# Interface mutations in an antibody Fv against a plasmid activator protein

The target is a plasmid replication, integration and excision activator from Actinomycetes, possibly a single domain of it.

Target sequence: MAIQGPIPVTYAMVFPHGCYVVGEVEPVKDFDASAGGRFVQARDKQTGELVWQVAVMDGDPTLKPAQKTVAVKILAPVQPVPPQPMPGLPFTPVEFDGVSITPYVNAAGRLAYSIKVREMHAPRQNAQPVQTASSKASAGRDAA

Starting Fv: VH: EVQLVQSGAEVKKPGASVKVSCKASGYYIFMFVHYWVRQAPGQGLEWIGEIYQDEGKLNFNEKFKSRATLTVDTSTSTAYLELSSLRSEDTAVYYCARDGEVPYWGQGTLVTVSS VL: DIQMTQSPSSLSASVGDRVTITCKASQNIDGQLAWFQQKPGKAPKGLIYSASNLESGVPSRFSGSGSGTDFTLTISSLQPEDFATYYCQQNYDRESTFGQGTKVEIK

The site combines strand residues, including Q53 to A55, T69 to A71, K73 and Y104, with a mostly looped stretch from E26 to F39 that turns helical at F31 and D32. Binder residues carry H: or L: for the heavy or light chain and are numbered sequentially along each chain, while target residues have no prefix.

Every structure and effect reported here is computed rather than measured. Each round mutates the baseline, the best design up to that point.

## Round 1. Position H:54

The mutation is D to F at position H:54 in CDR-H2, where the aspartate forms a salt bridge with K73. Applied to the baseline, it is predicted to disfavor binding strongly. No reliable complex emerges. Phenylalanine cannot pair with the lysine's charge, and its bulk may also crowd the site.

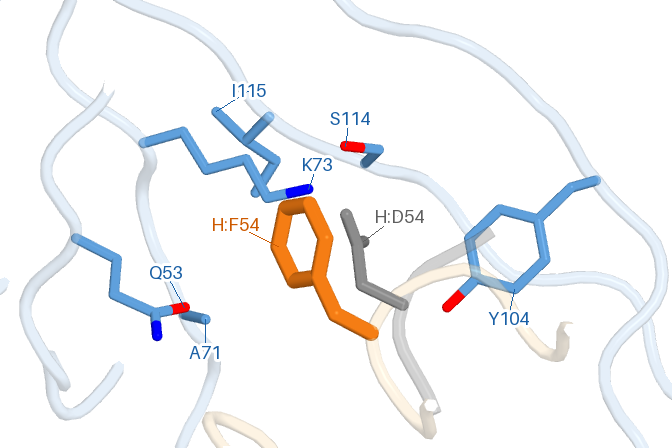
D to F at position H:54, overlaid on the earlier pose near Q53, K73 and Y104, with the old side chain gray, the new one orange and target residues blue. Each close-up shows one of several predicted models, with close polar atoms joined by dashes; a bond that most other predictions lack is treated as absent in the text.

## Round 2. Positions H:28, H:52, H:56 and L:49

The mutations are Y to V at position H:28, Y to L at H:52, G to R at H:56 and Y to K at L:49. H:Y28 rests on V22, A55 and T69, while H:Y52 contacts F31 and hydrogen-bonds to Q53. H:G56 grazes Y104 to N106, and L:Y49 grazes G37.

Carrying these mutations, the binder is predicted to bind far worse than the baseline. Its placement is uncertain. Losing the interface aromatics is a plausible cause, though no mutation is isolated.

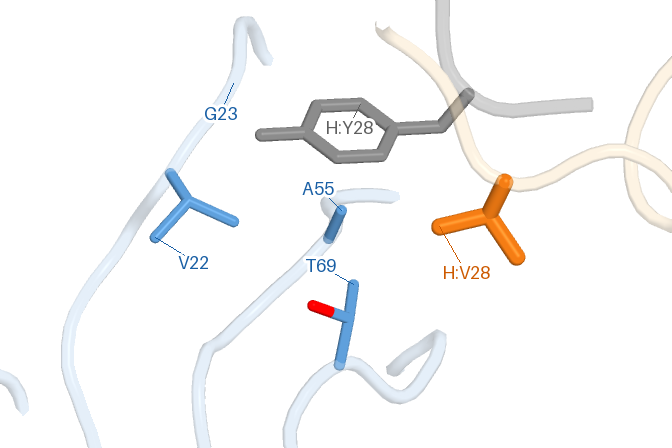
Y to V at position H:28, with V22, G23, A55 and T69.

## Round 3. Positions H:30 and H:55

This round combines F to L at position H:30 with E to D at H:55. The phenylalanine covers A55, T69, V70 and A71, and the glutamate's backbone hydrogen-bonds to Y104.

Bearing both substitutions, the binder is expected to bind the target less strongly. The model settles on no dependable pose. Leucine may cover the strands less fully than a flat ring, but the shortened acid could also contribute.

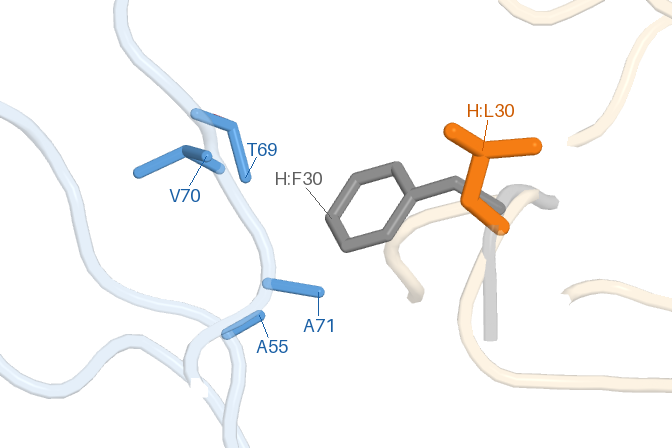
F to L at position H:30, with A55, T69, V70 and A71.

## Round 4. Positions H:28, H:30, H:54 and L:32

The mutations are Y to S at position H:28, F to G at H:30, D to E at H:54 and Q to E at L:32. The original rings lie against the strands around A55 and T69, H:D54 pairs with K73, and L:Q32 contacts R38.

Under these changes, predicted binding is much worse, and no trustworthy arrangement is found. Removing both CDR-H1 rings probably strips away considerable nonpolar contact. The glutamates cannot be judged separately.

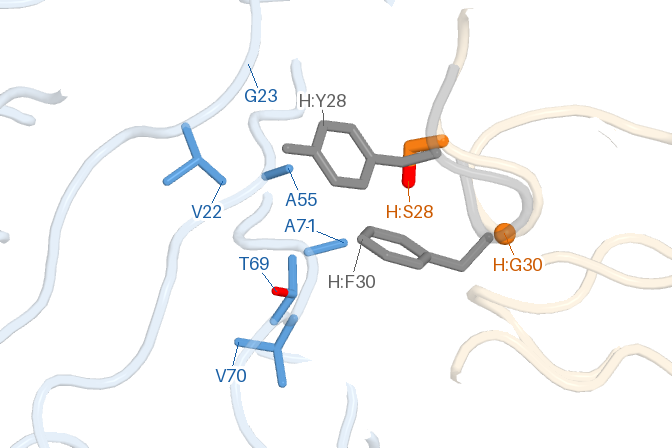
Y to S at position H:28 and F to G at H:30, overlaid on the earlier pose near V22, A55, T69 and A71.

## Round 5. Positions H:30, H:31, H:55 and H:56

The mutations are F to W at position H:30, M to K at H:31, E to F at H:55 and G to D at H:56. H:F30 covers the strands, and H:M31 contacts E26, Q53 and V54, with its backbone bonded to Q53. H:E55 and H:G56 sit by Y104.

The binding prediction is greatly weakened relative to the baseline, with no well-defined pose. A larger ring and a new charge may fit poorly against the strands, although the CDR-H2 changes could equally be responsible.

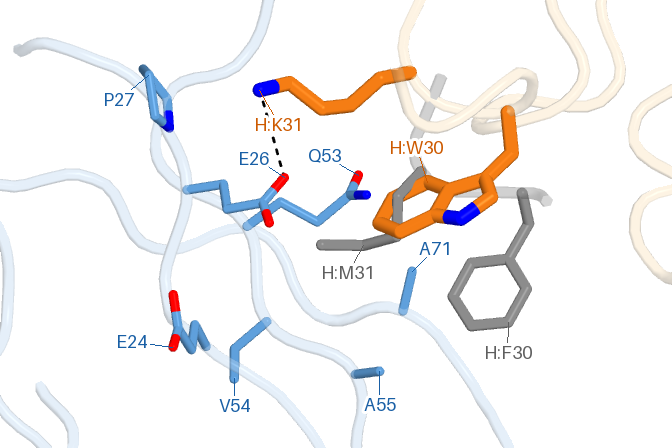
M to K at position H:31 and F to W at H:30, with E26, Q53, V54, A55 and A71.

## Round 6. Positions H:28, H:100, H:101 and L:91

This round makes Y to H at position H:28, G to R at H:100, E to D at H:101 and N to D at L:91. H:Y28 touches V22, A55 and T69, and the CDR-H3 residues have no persistent contact. L:N91 meets A35 and G36, hydrogen-bonding to the G36 backbone.

If these mutations are applied, binding is predicted to go down. The complex cannot be modelled with confidence. Histidine offers less nonpolar surface and aspartate lacks asparagine's hydrogen-bond donor, so either might matter.

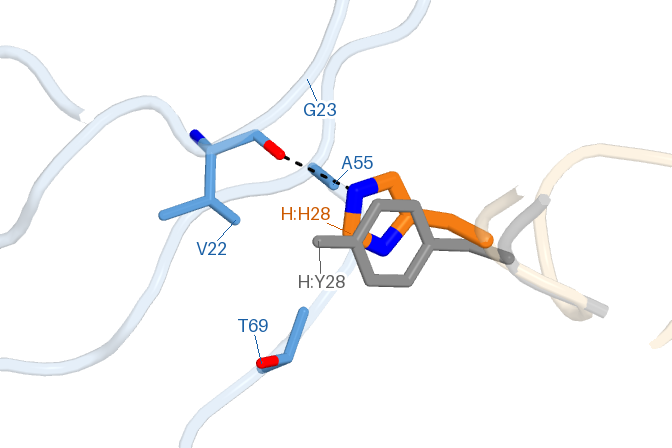
Y to H at position H:28, with V22, G23, A55 and T69.

## Round 7. Positions H:55 and H:58

The mutations are E to D at position H:55, whose backbone bonds to Y104, and L to I at H:58, which brushes F31. Applied to the baseline, the pair is predicted to disfavor binding.

The pose shifts, and H:D55 loses steady contact while H:I58 still brushes F31. H:V33 and H:E50 leave F31, and H:Y52 gives up its Q53 hydrogen bond and meets K29. Either mutation may have unsettled CDR-H2.

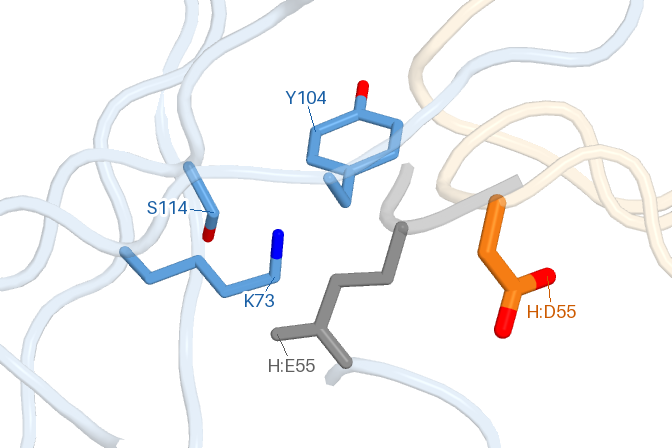
E to D at position H:55, with K73, Y104 and S114.

## Round 8. Position H:52

The mutation is Y to I at position H:52, where tyrosine lies against F31 and hydrogen-bonds to Q53. Carrying isoleucine, the binder is predicted to bind worse than the baseline, and its pose is unresolved. Together with the leucine in round 2, this suggests that an aliphatic side chain is a poor substitute for the ring and its hydroxyl.

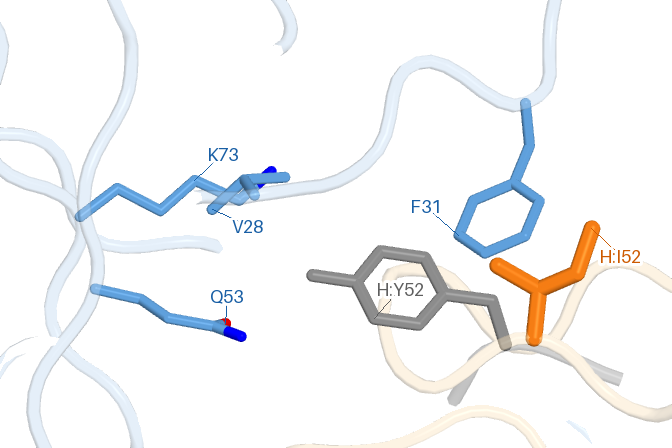
Y to I at position H:52, with V28, F31, Q53 and K73.

## Round 9. Positions H:59, H:99, L:93 and L:94

The mutations are N to W at position H:59, D to G at H:99, D to T at L:93 and R to K at L:94. H:N59 touches F31 and L:D93 grazes A35. Salt bridges link H:D99 to K29 and L:R94 to D32.

Bearing these substitutions, the binder is predicted to bind more strongly, and it becomes the baseline. H:W59 contacts F31, and L:K94 lies against D32 while hydrogen-bonding to the backbones of F31 and S34. H:G99 makes no steady contact, and L:T93 remains peripheral. Broader aromatic contact and the backbone bonds may outweigh the lost salt bridges, but credit cannot be divided.

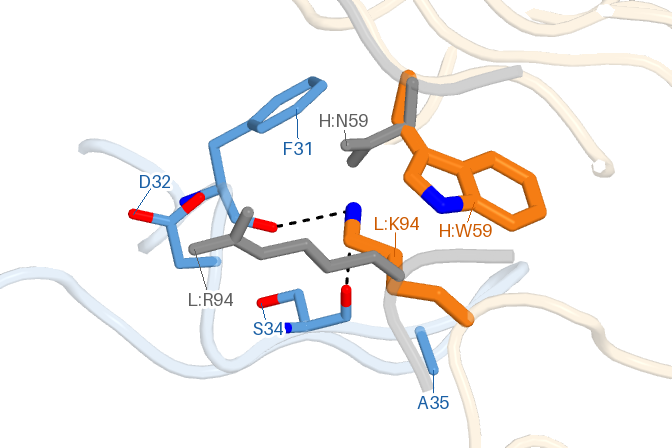
R to K at position L:94 and N to W at H:59, with F31, D32, S34 and A35.

## Round 10. Position H:58

The mutation is L to T at position H:58, where leucine only skims F31. Under this change, predicted binding is much worse.

Threonine makes no lasting contact. H:F30 gains A55 and H:E50 pairs with K29, but H:W47 leaves G36, L:N91 leaves R38, and L:Q32 loses its hydrogen bond to R38. Direct contact explains little here. Leucine may support the shape of CDR-H2, which the beta-branched threonine, and perhaps round 7's isoleucine, could disturb.

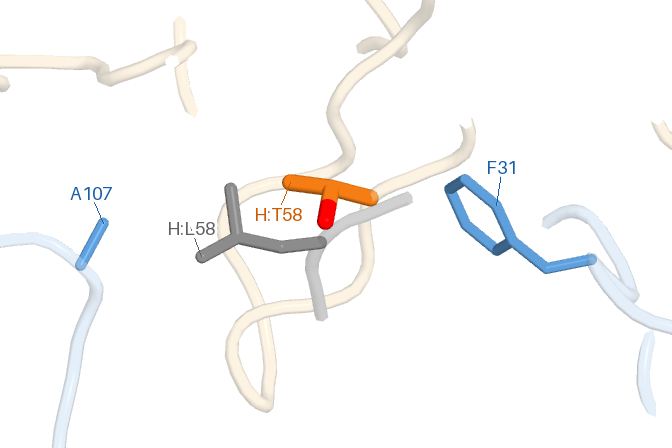
L to T at position H:58, with F31 and A107.

## Round 11. Position H:30

The mutation is F to H at position H:30, whose ring now covers T69, V70 and A71. The binding prediction is weakened relative to the baseline.

Histidine holds no steady contact, and the H:D54 salt bridge to K73 disappears. The H:D54 backbone gains a bond to Y104 and H:K57 pairs with D32, evidently without compensating. A smaller, polar ring probably suits this largely nonpolar patch less well.

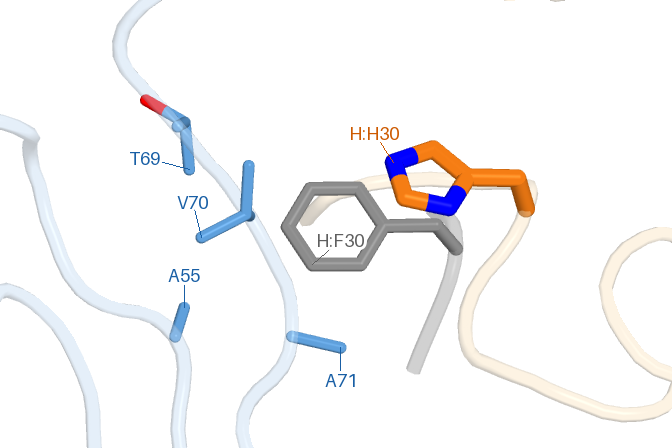
F to H at position H:30, with A55, T69, V70 and A71.

## Round 12. Position L:91

The mutation is N to Q at position L:91 in CDR-L3, where asparagine now contacts A35 and R38. If it is applied, binding is predicted to go up, so this design becomes the baseline.

Glutamine lies against G36 and R38 and hydrogen-bonds to the G36 backbone. The extra methylene probably brings the amide within better reach of this loop. H:K57 also pairs with D32, and the H:D54 backbone bonds to Y104, though both features accompanied a predicted loss in round 11.

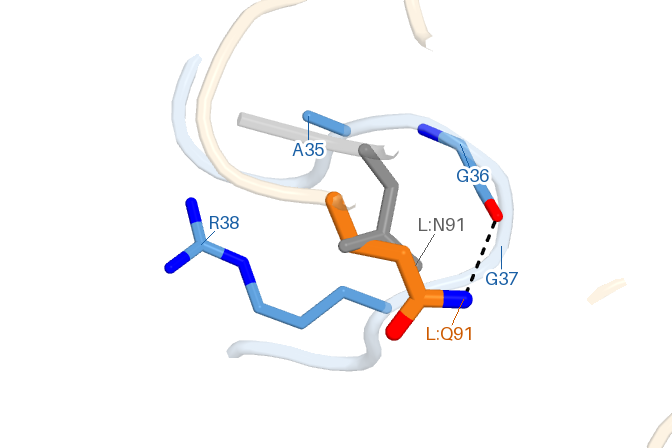
N to Q at position L:91, with A35, G36, G37 and R38.

## Round 13. Positions H:54 and H:100

The mutations are D to E at position H:54 and G to S at H:100. The aspartate pairs with K73 and hydrogen-bonds to Y104, while the glycine grazes F39. Applied to the baseline, the pair is predicted to favor binding, and both are carried forward.

H:E54 keeps the K73 salt bridge but not the Y104 bonds, and H:S100 still grazes F39. H:R98 gains a salt bridge to E26, and the H:G99 backbone bonds to K29. Meanwhile H:Y28 leaves V22, and H:F30 leaves T69 and V70. Either mutation may let CDR-H3 settle closer to the target.

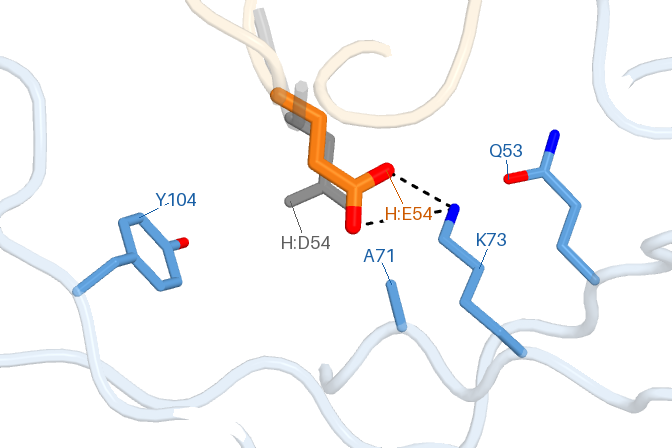
D to E at position H:54, with Q53, A71, K73 and Y104.

## Round 14. Positions H:28, H:98, H:100 and L:91

The mutations are Y to H at position H:28, R to W at H:98, S to T at H:100 and Q to T at L:91. The original residues respectively rest on A55 and T69, pair with E26, skim F39, and hydrogen-bond to G36 and R38.

Carrying this set, the binder is predicted to bind far worse than the baseline, and no credible pose results. Tryptophan cannot form the E26 salt bridge and threonine lacks glutamine's reach, but individual effects are unknown.

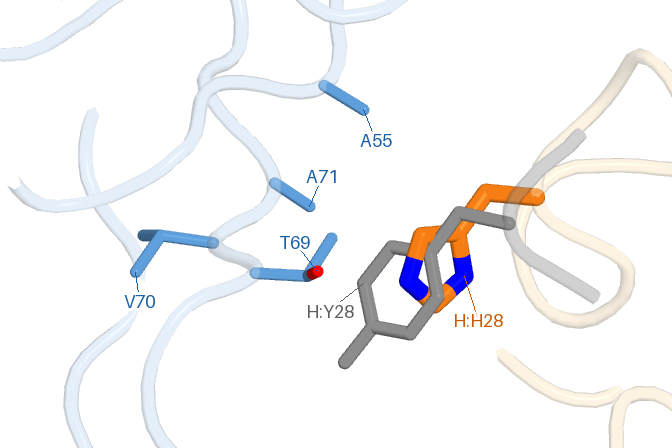
Y to H at position H:28, overlaid on the earlier pose near A55, T69, V70 and A71.

## Round 15. Positions H:28, H:100, H:101 and L:93

The mutations are Y to D at position H:28, S to D at H:100, E to F at H:101 and T to Q at L:93. H:Y28 contacts A55 and T69, and H:E101 contacts F39. H:S100 and L:T93 lightly touch F39 and A35, respectively.

Bearing these substitutions, the binder is expected to bind much less strongly. H:D28 loses steady contact, H:M31 leaves V54 and A55, and H:F32 leaves E26. H:D100 sits near the like-charged E26, while H:F101 and L:Q93 make only glancing contact. Lost packing and charge repulsion are both plausible causes.

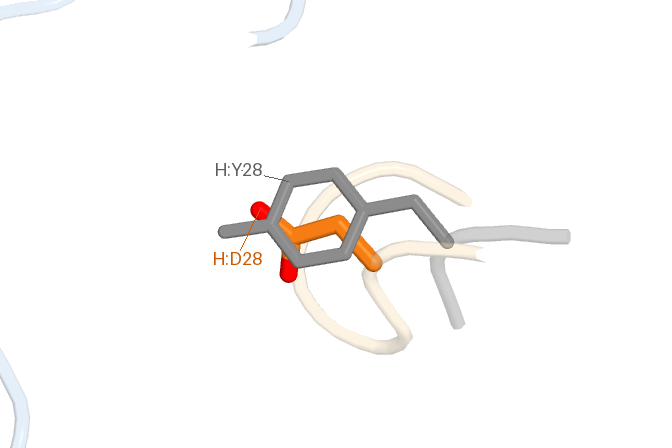
Y to D at position H:28, with the old binder overlaid on the new pose and no target residue close enough to draw.

## Round 16. Positions H:59, H:99, L:53 and L:96

The mutations are W to N at position H:59, G to D at H:99, N to S at L:53 and S to P at L:96. H:W59 contacts F31, the H:G99 backbone bonds to K29, L:N53 has no steady contact, and L:S96 grazes G36.

Under these changes, predicted binding is worse. H:N59 still touches F31, H:D99 restores the K29 salt bridge, and L:S53 stays out of contact. L:P96 meets G36 and H:Y28 gains A71, but H:W47 leaves G36 and the L:Q91 backbone loses its bond to R38. Reverting H:59 and H:99 may undo part of round 9's gain, though proline could also disturb CDR-L3.

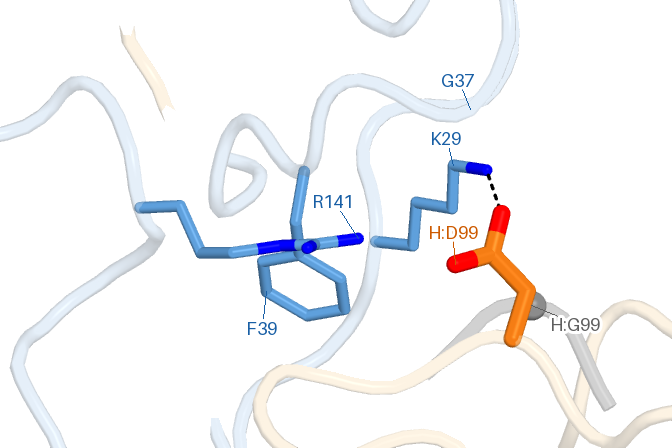
G to D at position H:99, with K29, G37, F39 and R141.

## The resulting design and the target's preferences

The best design comes from round 13. It has a confidently modelled interface and is predicted to bind far better than the start, carrying H:E54, H:W59, H:G99, H:S100, L:Q91, L:T93 and L:K94.

Final Fv: VH: EVQLVQSGAEVKKPGASVKVSCKASGYYIFMFVHYWVRQAPGQGLEWIGEIYQEEGKLWFNEKFKSRATLTVDTSTSTAYLELSSLRSEDTAVYYCARGSEVPYWGQGTLVTVSS VL: DIQMTQSPSSLSASVGDRVTITCKASQNIDGQLAWFQQKPGKAPKGLIYSASNLESGVPSRFSGSGSGTDFTLTISSLQPEDFATYYCQQQYTKESTFGQGTKVEIK

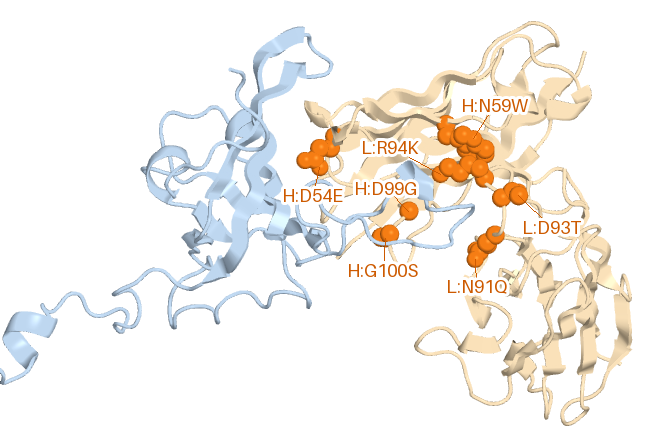
The final complex, with the target pale blue, the binder pale orange and side chains that differ from the start as orange spheres.

The predictions favor surrounding F31 with aromatics at H:52 and H:59, supported by H:V33, H:E50 and H:K57. Along the strands, they favor the broad ring of H:Y28 and the nonpolar H:M31. Phenylalanine at H:30 and leucine at H:58 are also preferred to the replacements tried, although neither is a main contact in the final model.

Charge is favored where it has a partner: an acid at H:54 for K73, H:R98 for E26 and H:K57 for D32. The loop running through G36 appears to want neutral or basic hydrogen-bond donors that reach its backbone, notably L:Q91 and L:K94. Only the benefit of L:Q91 is shown in isolation.

The predictions argue against phenylalanine at H:54, isoleucine at H:52, histidine at H:30 and threonine at H:58. Combined mutations also caution against shrinking H:Y28 or placing an acid at H:100 near E26. A salt bridge to K29 appears dispensable, since the best design does without one.